Nanobody design against a gammaproteobacterial glutaredoxin family protein

The target is a glutaredoxin family protein from Gammaproteobacteria, possibly one domain of it: MTREREPSMTTRLIVYERLGCHLCEDMVATLAEWREELDIAIERVDVDRSKELAQRYGLRVPVLVCGDREICHFFLDLEALREVLNESESRKR

Our starting binder is a nanobody, numbered sequentially along its chain: EVQLVESGGGLVQAGGSLRLFCAASGFTVSDYPMAWLRQAPGKRREWVALIDDSGSTRYADSVKDRFTISRDNAKNTVSLQMNSLKPEDTAIYFCARISAGNIDLWGQGTQVTVSS

Predicted starting complex, target first:
């Protein structure tokens, strides 16, 4: 049995970050406080693993993304996150 | 010397307004993302408002539509207009410069106290 009784509502988010980024640590810590309530999964991606990521995101870390959509950067925008989560839930239904 | 100095704090009644100022020296405010953060006793420091180097602004949900961040490039200042103040807005307010994902410069802060 590999699925829940209800469709999964877990939304995957990416935080683009880099080593030594205190705002990145703050955003991830805040997201962790909301993980259970919002049913989200956080992937952390170090932008310095490639020149492409560093050029795209490096000056703007942390960047919170869902799919190809940027939700916010520098500071968590909870209202924007909730809006994206509501859209994702509607599409899954 | 590179520094930020906040001013404009004080005691105000709920529903009132205050304007905070942040004077920068040693660098140009329009070259960096700038933010206001606040810390109430016993609470974590939280962001309040952001103005990036392009002039775009963002606000924390708790202050949206009540607070306005702005920048005066001629005076090299950032300001925060605070309207419809509530007791929960009571905190020390800090002006901050952002560089490379870090707040690399803070002011000493200015106290705002909102009485009911």
């Amino acid at each position: 049995m590999t699925r829940e009784r209800e469709p999964s509502m877990t939304t995957r988010l990416i935080v683009y970050e880099r080593l030594g980024c205190h705002l990145c640590e703050d955003m991830v810590a805040t997201l962790a406080e909301w993980r259970e309530e919002l049913d989200i999964a956080i992937e952390r991606v170090d932008v310095d693993r490639s020149k492409e990521l560093a050029q795209r995101y490096g000056l703007r870390v942390p960047v919170l993304v869902c799919g190809d959509r940027e939700i916010c950067h520098f500071f968590l925008d909870l209202e924007a996150l909730r809006e994206v989560l509501n859209e994702s839930e509607s599409r899954k239904r | 010397e590179v520094q930020l100095v906040e001013s404009g704090g004080g005691l105000v009644q709920a529903g009132g307004s205050l304007r905070l100022f942040c004077a920068a020296s040693g660098f140009t405010v329009s070259d960096y993302p700038m933010a206001w953060l606040r810390q109430a006793p016993g609470k974590r420091r939280e962001w309040v408002a952001l103005i990036d180097d392009s002039g775009s602004t963002r606000y924390a949900d708790s202050v949206k539509d009540r607070f306005t961040i702005s920048r005066d490039n001629a005076k090299n200042t950032v300001s925060l207009q605070m309207n419809s103040l509530k007791p929960e807005d009571t905190a020390i307010y800090f002006c901050a410069r952002i560089s490379a994902g870090n707040i690399d410069l803070w002011g000493q802060g200015t106290q705002v106290t909102v009485s009911s």

All structures and binding effects here are inferred by computation, not observed in experiments.

1. We begin in the binder's CDR3 with A100->S + I103->F. A100 has no stable contact, while I103 rests against L23 in a target helix. With this pair, predicted binding improves, and the variant becomes the current lead. S100 grazes target C21 and V61, and F103 reaches both L23 and the loop residue F75. The larger ring plausibly bridges these hydrophobic side chains, though either substitution could contribute.

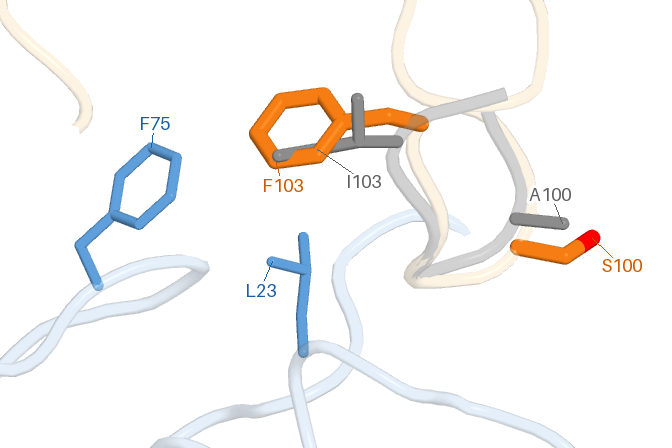
A100->S + I103->F near target L23 and F75, with old side chains in gray, new ones in orange and target residues in blue. In every panel, a dashed line is a polar contact in that particular model; the text goes by what most predictions agree on, which may be fewer bonds.

2. Next is D53->S + S99->W, in CDR2 and CDR3. Neither old residue makes lasting contact with the target. This variant is predicted to engage the target more strongly than the current lead, and replaces it. S53 remains out of contact, but W99 lies against target L59. Added hydrophobic burial is a likely explanation, although removing the charge at 53 may also matter.

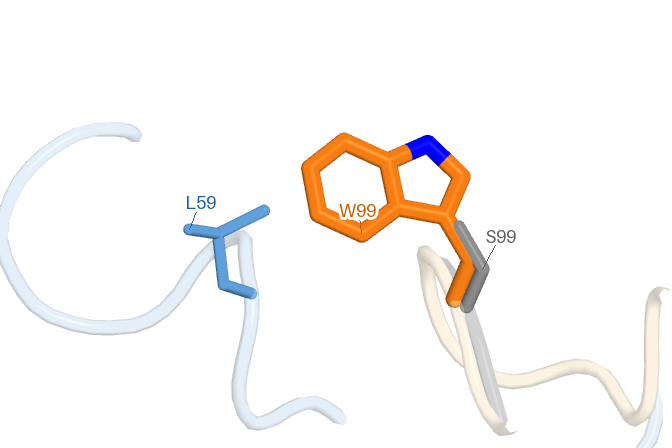
S99->W shown with target L59.

3. Now take L50->E + F103->Y. L50, in CDR2, touches target F74 and F75, and F103 touches L23 and F75. Applied to the current lead, the pair yields a far looser binder in the model, and is dropped. No reliable bound arrangement emerges. Burying a carboxylate or a hydroxyl among these nonpolar side chains is probably costly, but we cannot separate the two effects.

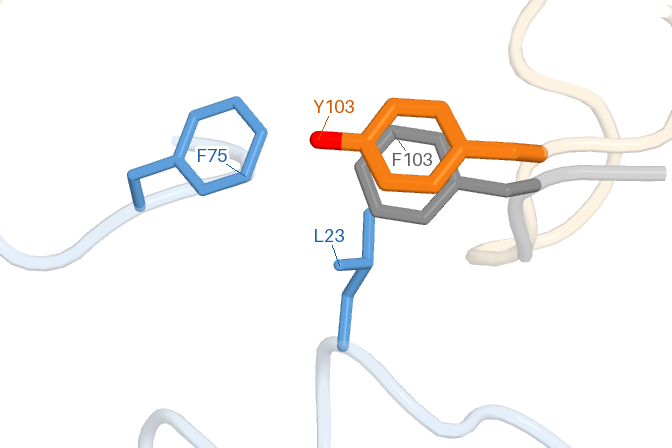
F103->Y shown with target L23 and F75.

4. When it comes to T28->S, at a CDR1 position with no regular target contact, predicted binding stays about where it was. S28 is also out of contact, so losing a methyl group here seems to matter little. We keep the current lead.

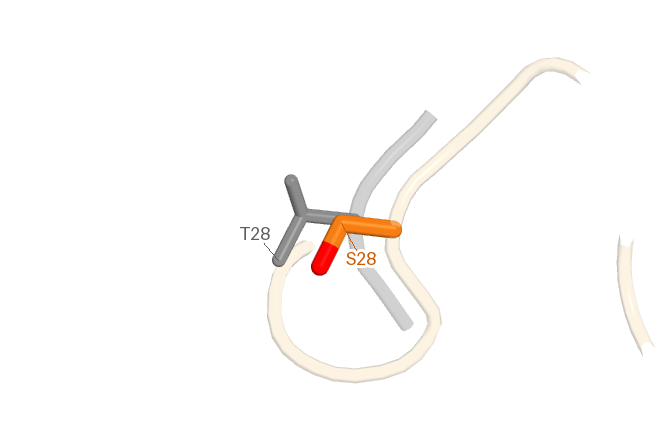
T28->S, with no target residue close enough to draw.

5. N102->G removes a CDR3 side chain. The asparagine hydrogen-bonds to the backbone of target G20 and H22, and also leans on H22. With this substitution, predicted binding weakens sharply, and the current lead stays. G102 only brushes target L23, and binder I98 loses its own contact with L23. The asparagine appears to anchor the loop, helping to position its neighbors.

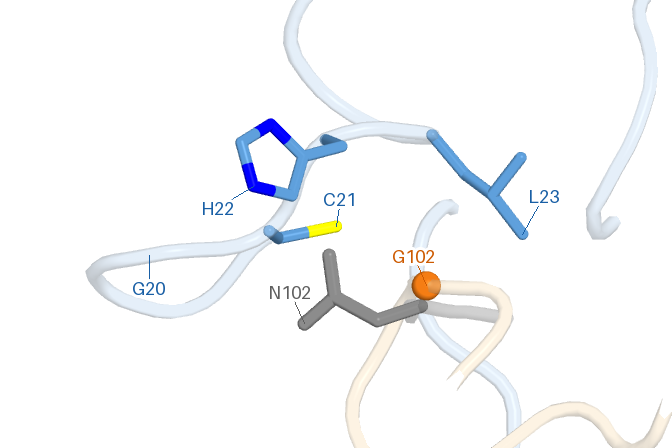
N102->G shown with target G20, C21, H22 and L23.

6. N102->T puts a short, branched polar side chain at that same site by target G20 and H22. This variant is expected to engage the target less strongly than the current lead, so we set it aside. T102 hydrogen-bonds to H22, but the backbone bonds and the packing are gone. Polarity alone seems insufficient without the reach and geometry of the amide.

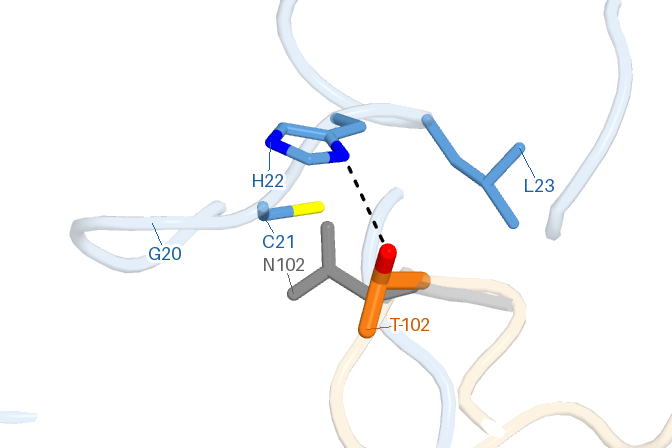
N102->T shown with target G20, C21, H22 and L23.

7. Consider R58->S + S100->I. R58, in CDR2, hydrogen-bonds to the backbone of target H73, F75 and L76 and lies along F75. S100 lightly touches target R18, C21, G58 and V61. Together the substitutions yield a looser predicted binder, and are not kept. I100 settles against R18, while S58 loses its hold on the target. The new packing probably cannot repay the lost arginine bonds, though isoleucine may carry its own cost.

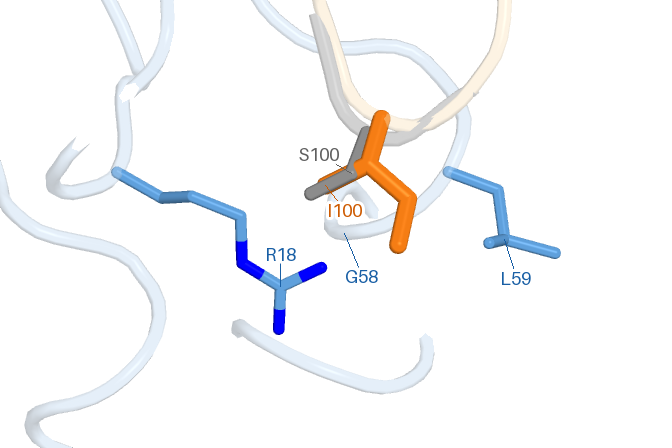
S100->I shown with target R18, G58 and L59.

8. As for L50->M, which replaces the leucine against target F74 and F75, computed binding is essentially unchanged, and we retain leucine. Methionine touches both rings too, although binder I98 loses contact with target L23. A flexible hydrophobic side chain of similar size apparently does the same job.

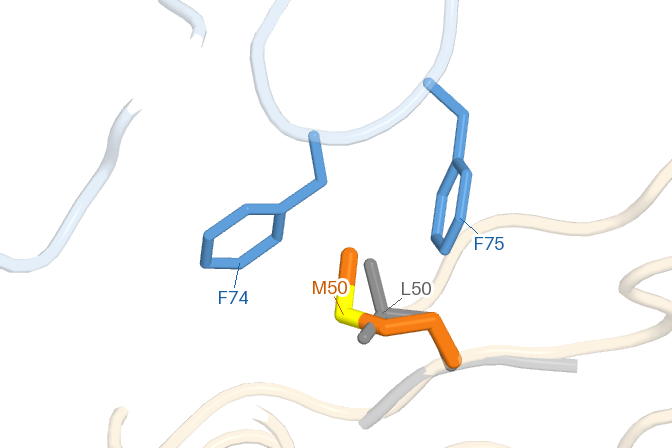
L50->M shown with target F74 and F75.

9. We turn to P33->L + N102->D. P33, in CDR1, sits against target F74, and N102 bonds to the backbone of target G20 and H22. With this pair, predicted binding falls steeply, so the current lead stands. The model finds no convincing placement for the binder. Aspartate resembles asparagine in shape, but adds charge and lacks its hydrogen-bond donor, which could spoil the anchor. Replacing the rigid proline may also hurt.

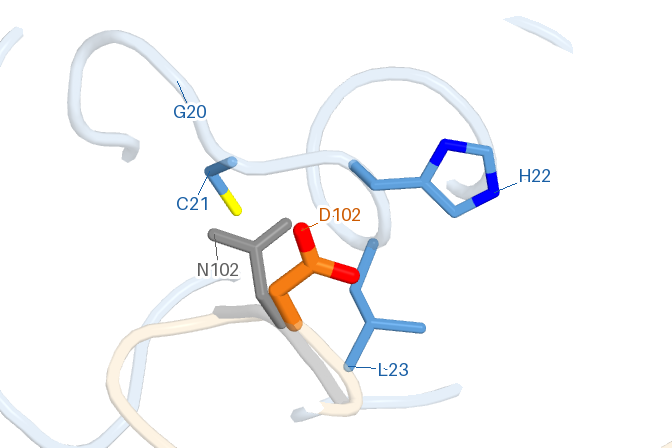
N102->D shown with target G20, C21, H22 and L23.

10. F103->K exchanges the ring touching target L23 and F75 for a positively charged chain. This variant is modelled to engage the target far less strongly than the current lead, and is discarded. K103 finds no stable partner, and the binder shifts. Binder R58 lets go of F75, and binder G101 loses its backbone bond to target H22. Binder A35 now touches F75 and binder R44 forms a salt bridge with target E33, evidently without compensating. This patch seems to need a nonpolar partner.

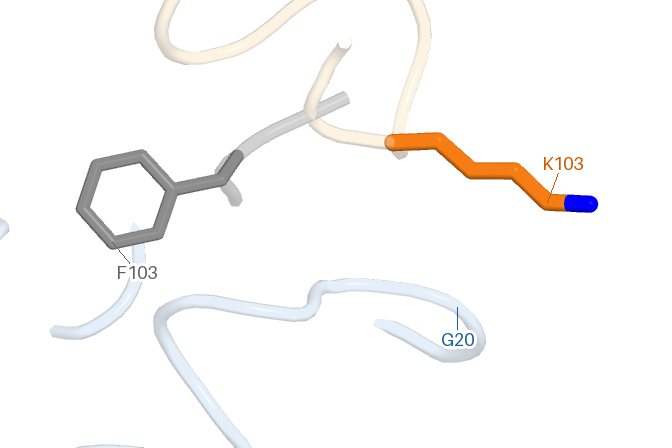
F103->K shown with target G20, the earlier binder laid onto the new pose.

11. Next comes R58->M + G101->Y. R58 bonds to the backbone of target H73, F75 and L76, while G101, in CDR3, makes backbone-to-backbone hydrogen bonds with target H22 and L23. The pair yields a much looser predicted binder, and we leave it behind. No dependable complex is obtained. Methionine cannot supply arginine's hydrogen bonds, and tyrosine may crowd a place where the two backbones approach closely.

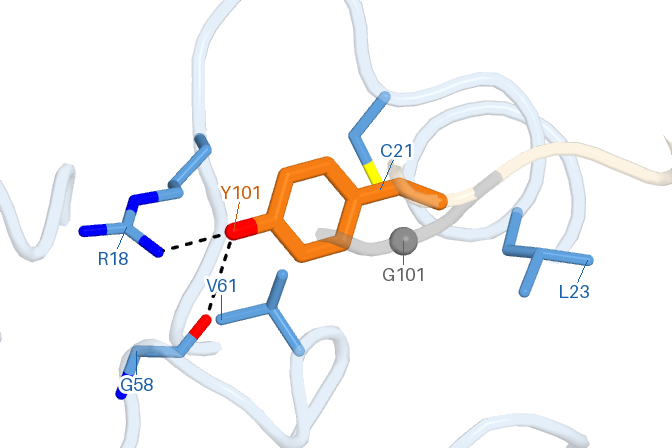
G101->Y shown with target R18, C21, L23, G58 and V61.

12. W99->G + F103->I replaces the aromatic residues that touch target L59 and the L23/F75 patch, respectively. Here, predicted binding gets much worse, and both aromatics stay in the current lead. G99 has no lasting contact, and I103 reaches L23 but not F75. Binder L50 and R58 also stop packing against F75, and I98 against L23. The large rings may support the surrounding interface, though their individual shares are unresolved.

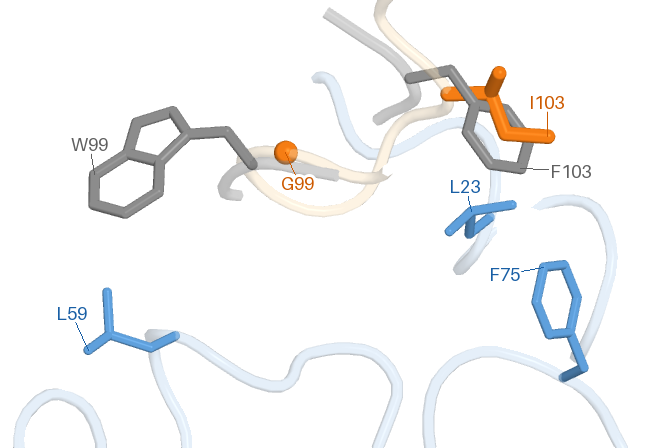
W99->G + F103->I shown with target L23, L59 and F75.

13. N102->Y places an aromatic ring where asparagine bonds to target G20 and H22. With this substitution, predicted binding weakens greatly, and we keep asparagine. The binder has no trustworthy position on the target. Tyrosine is probably too bulky here, and its distant hydroxyl is poorly placed to reproduce the amide's bonds.

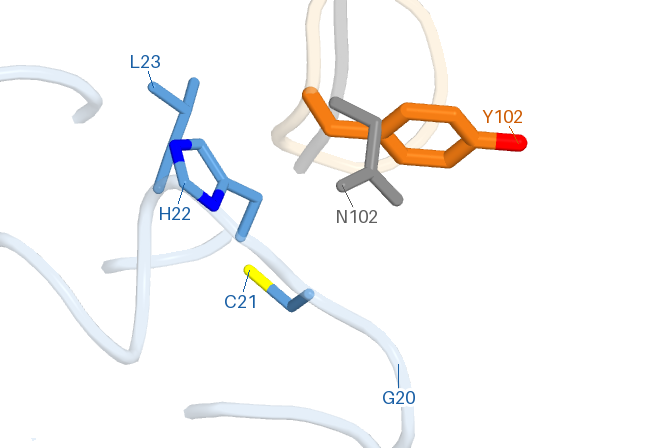
N102->Y laid onto the current lead's pose, with target G20, C21, H22 and L23.

14. I98->V shortens a CDR3 side chain that touches target L23 and F74. This variant is predicted to engage the target less strongly than the current lead, and is not carried forward. Valine keeps F74 but no longer reaches L23. Isoleucine's extra carbon seems to be what spans the gap between the target's helix and loop.

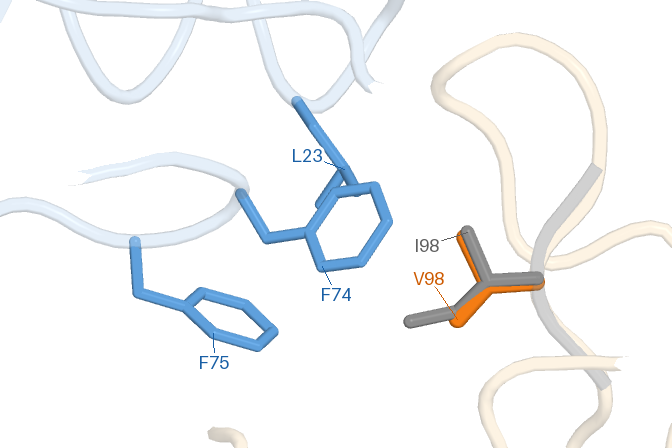
I98->V shown with target L23, F74 and F75.

15. I98->V + N102->V alters both that link between target L23 and F74 and the anchor at target G20 and H22. The combination yields a far looser binder in the model, and the current lead remains. No credible binding mode appears. Since I98->V alone costs less, V102 probably adds to the loss, as we would expect from a side chain that cannot hydrogen-bond.

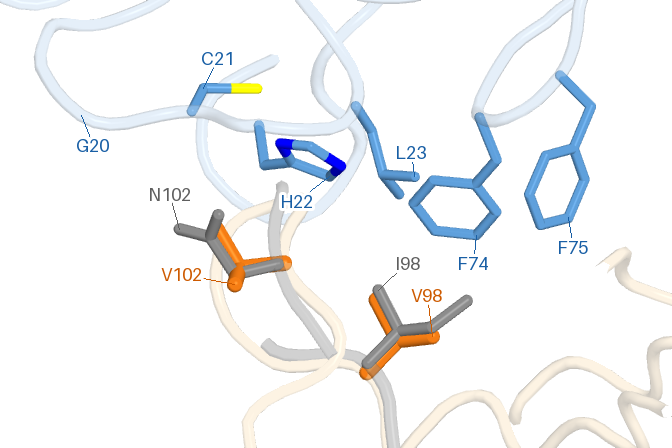
I98->V + N102->V laid onto the current lead's pose, with target G20, C21, H22, L23, F74 and F75.

16. When it comes to S54->D, at a CDR2 position with no consistent target contact, predicted binding gets better, and this variant becomes the current lead. D54 itself stays out of contact, but nearby binder D52 gains a hydrogen bond to H73 on a target strand. Binder N102 also adds a bond to target H22, although that bond appears in unimproved variants too. The aspartate may adjust the CDR2 loop, but its own contacts do not explain the gain.

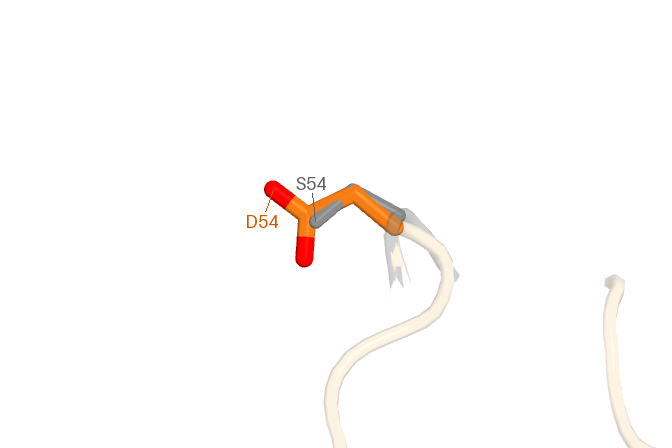
S54->D, with no target residue close enough to draw.

17. Now consider P33->F + S100->T. P33 touches target F74, and in the current lead S100 hydrogen-bonds to target R18. With this pair, predicted binding weakens substantially, so neither is kept. F33 touches target R60 as well as F74, but T100 only skims R18 and nearby residues. The bond from binder D52 to H73 disappears, as does the packing of N102 on H22. The added bulk at either position may displace better interactions.

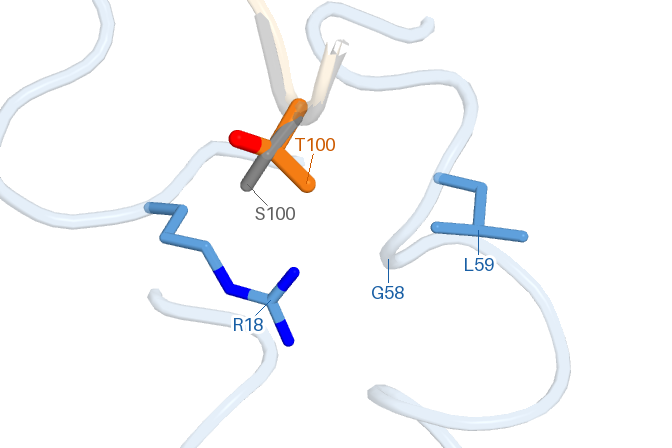
S100->T shown with target R18, G58 and L59.

18. R58->M + S100->Y replaces the arginine bonded to the backbone of target H73 and F75, and the serine bonded to target R18. This variant is expected to engage the target less strongly than the current lead, and is dropped. M58 still lies against F75 and Y100 against R18, but both positions lose their hydrogen bonds. Packing alone appears a poor replacement. The loss is milder than in variant 11, hinting that G101->Y did much of the damage there, although the backgrounds differ.

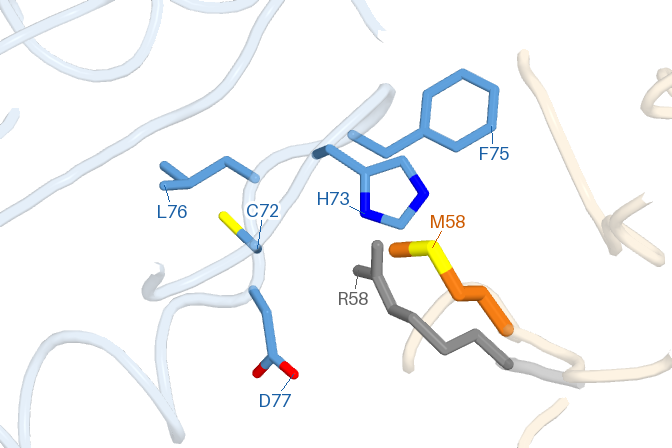
R58->M shown with target C72, H73, F75, L76 and D77.

The best design is variant 16, carrying D53->S + S54->D + S99->W + A100->S + I103->F. It is predicted to bind far better than the starting nanobody, with moderate confidence in the modelled interface.

Its sequence is: EVQLVESGGGLVQAGGSLRLFCAASGFTVSDYPMAWLRQAPGKRREWVALIDSDGSTRYADSVKDRFTISRDNAKNTVSLQMNSLKPEDTAIYFCARIWSGNFDLWGQGTQVTVSS

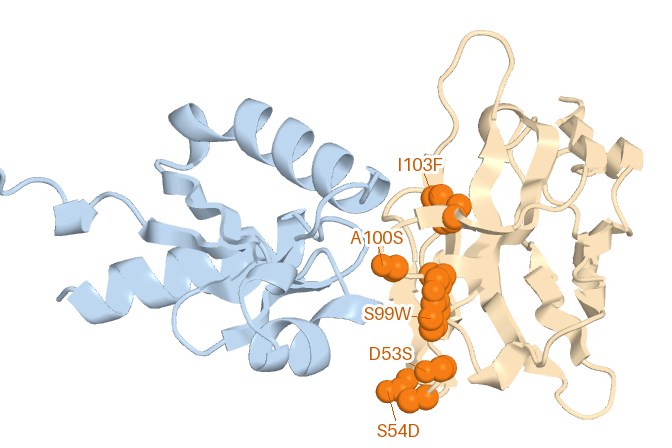
The final complex, with the target in pale blue, the binder in pale orange and side chains that differ from the start as orange spheres.

So what does this target want? The predictions favor hydrophobic cover over its L23, F74 and F75. On the binder, that means isoleucine's reach at 98, phenylalanine at 103 and leucine or methionine at 50, alongside P33 and framework W47. Tryptophan at 99 extends the cover to target L59.

Around that patch, the predictions favor precise hydrogen bonding. Binder N102 and the backbone of G101 hold the target's G20 to L23 stretch, and no tested replacement for N102 matches it. Binder R58 bonds to the backbone of target H73 and F75, D52 to H73, and a small serine at 100 to R18. Aspartate at 54 seems to help indirectly.

The predictions argue against putting charge on the hydrophobic patch, shortening the side chains that span it, and trading hydrogen bonds for packing alone. Extra bulk at binder positions 33, 100 and 101 also looks unfavorable, though that evidence comes only from paired substitutions.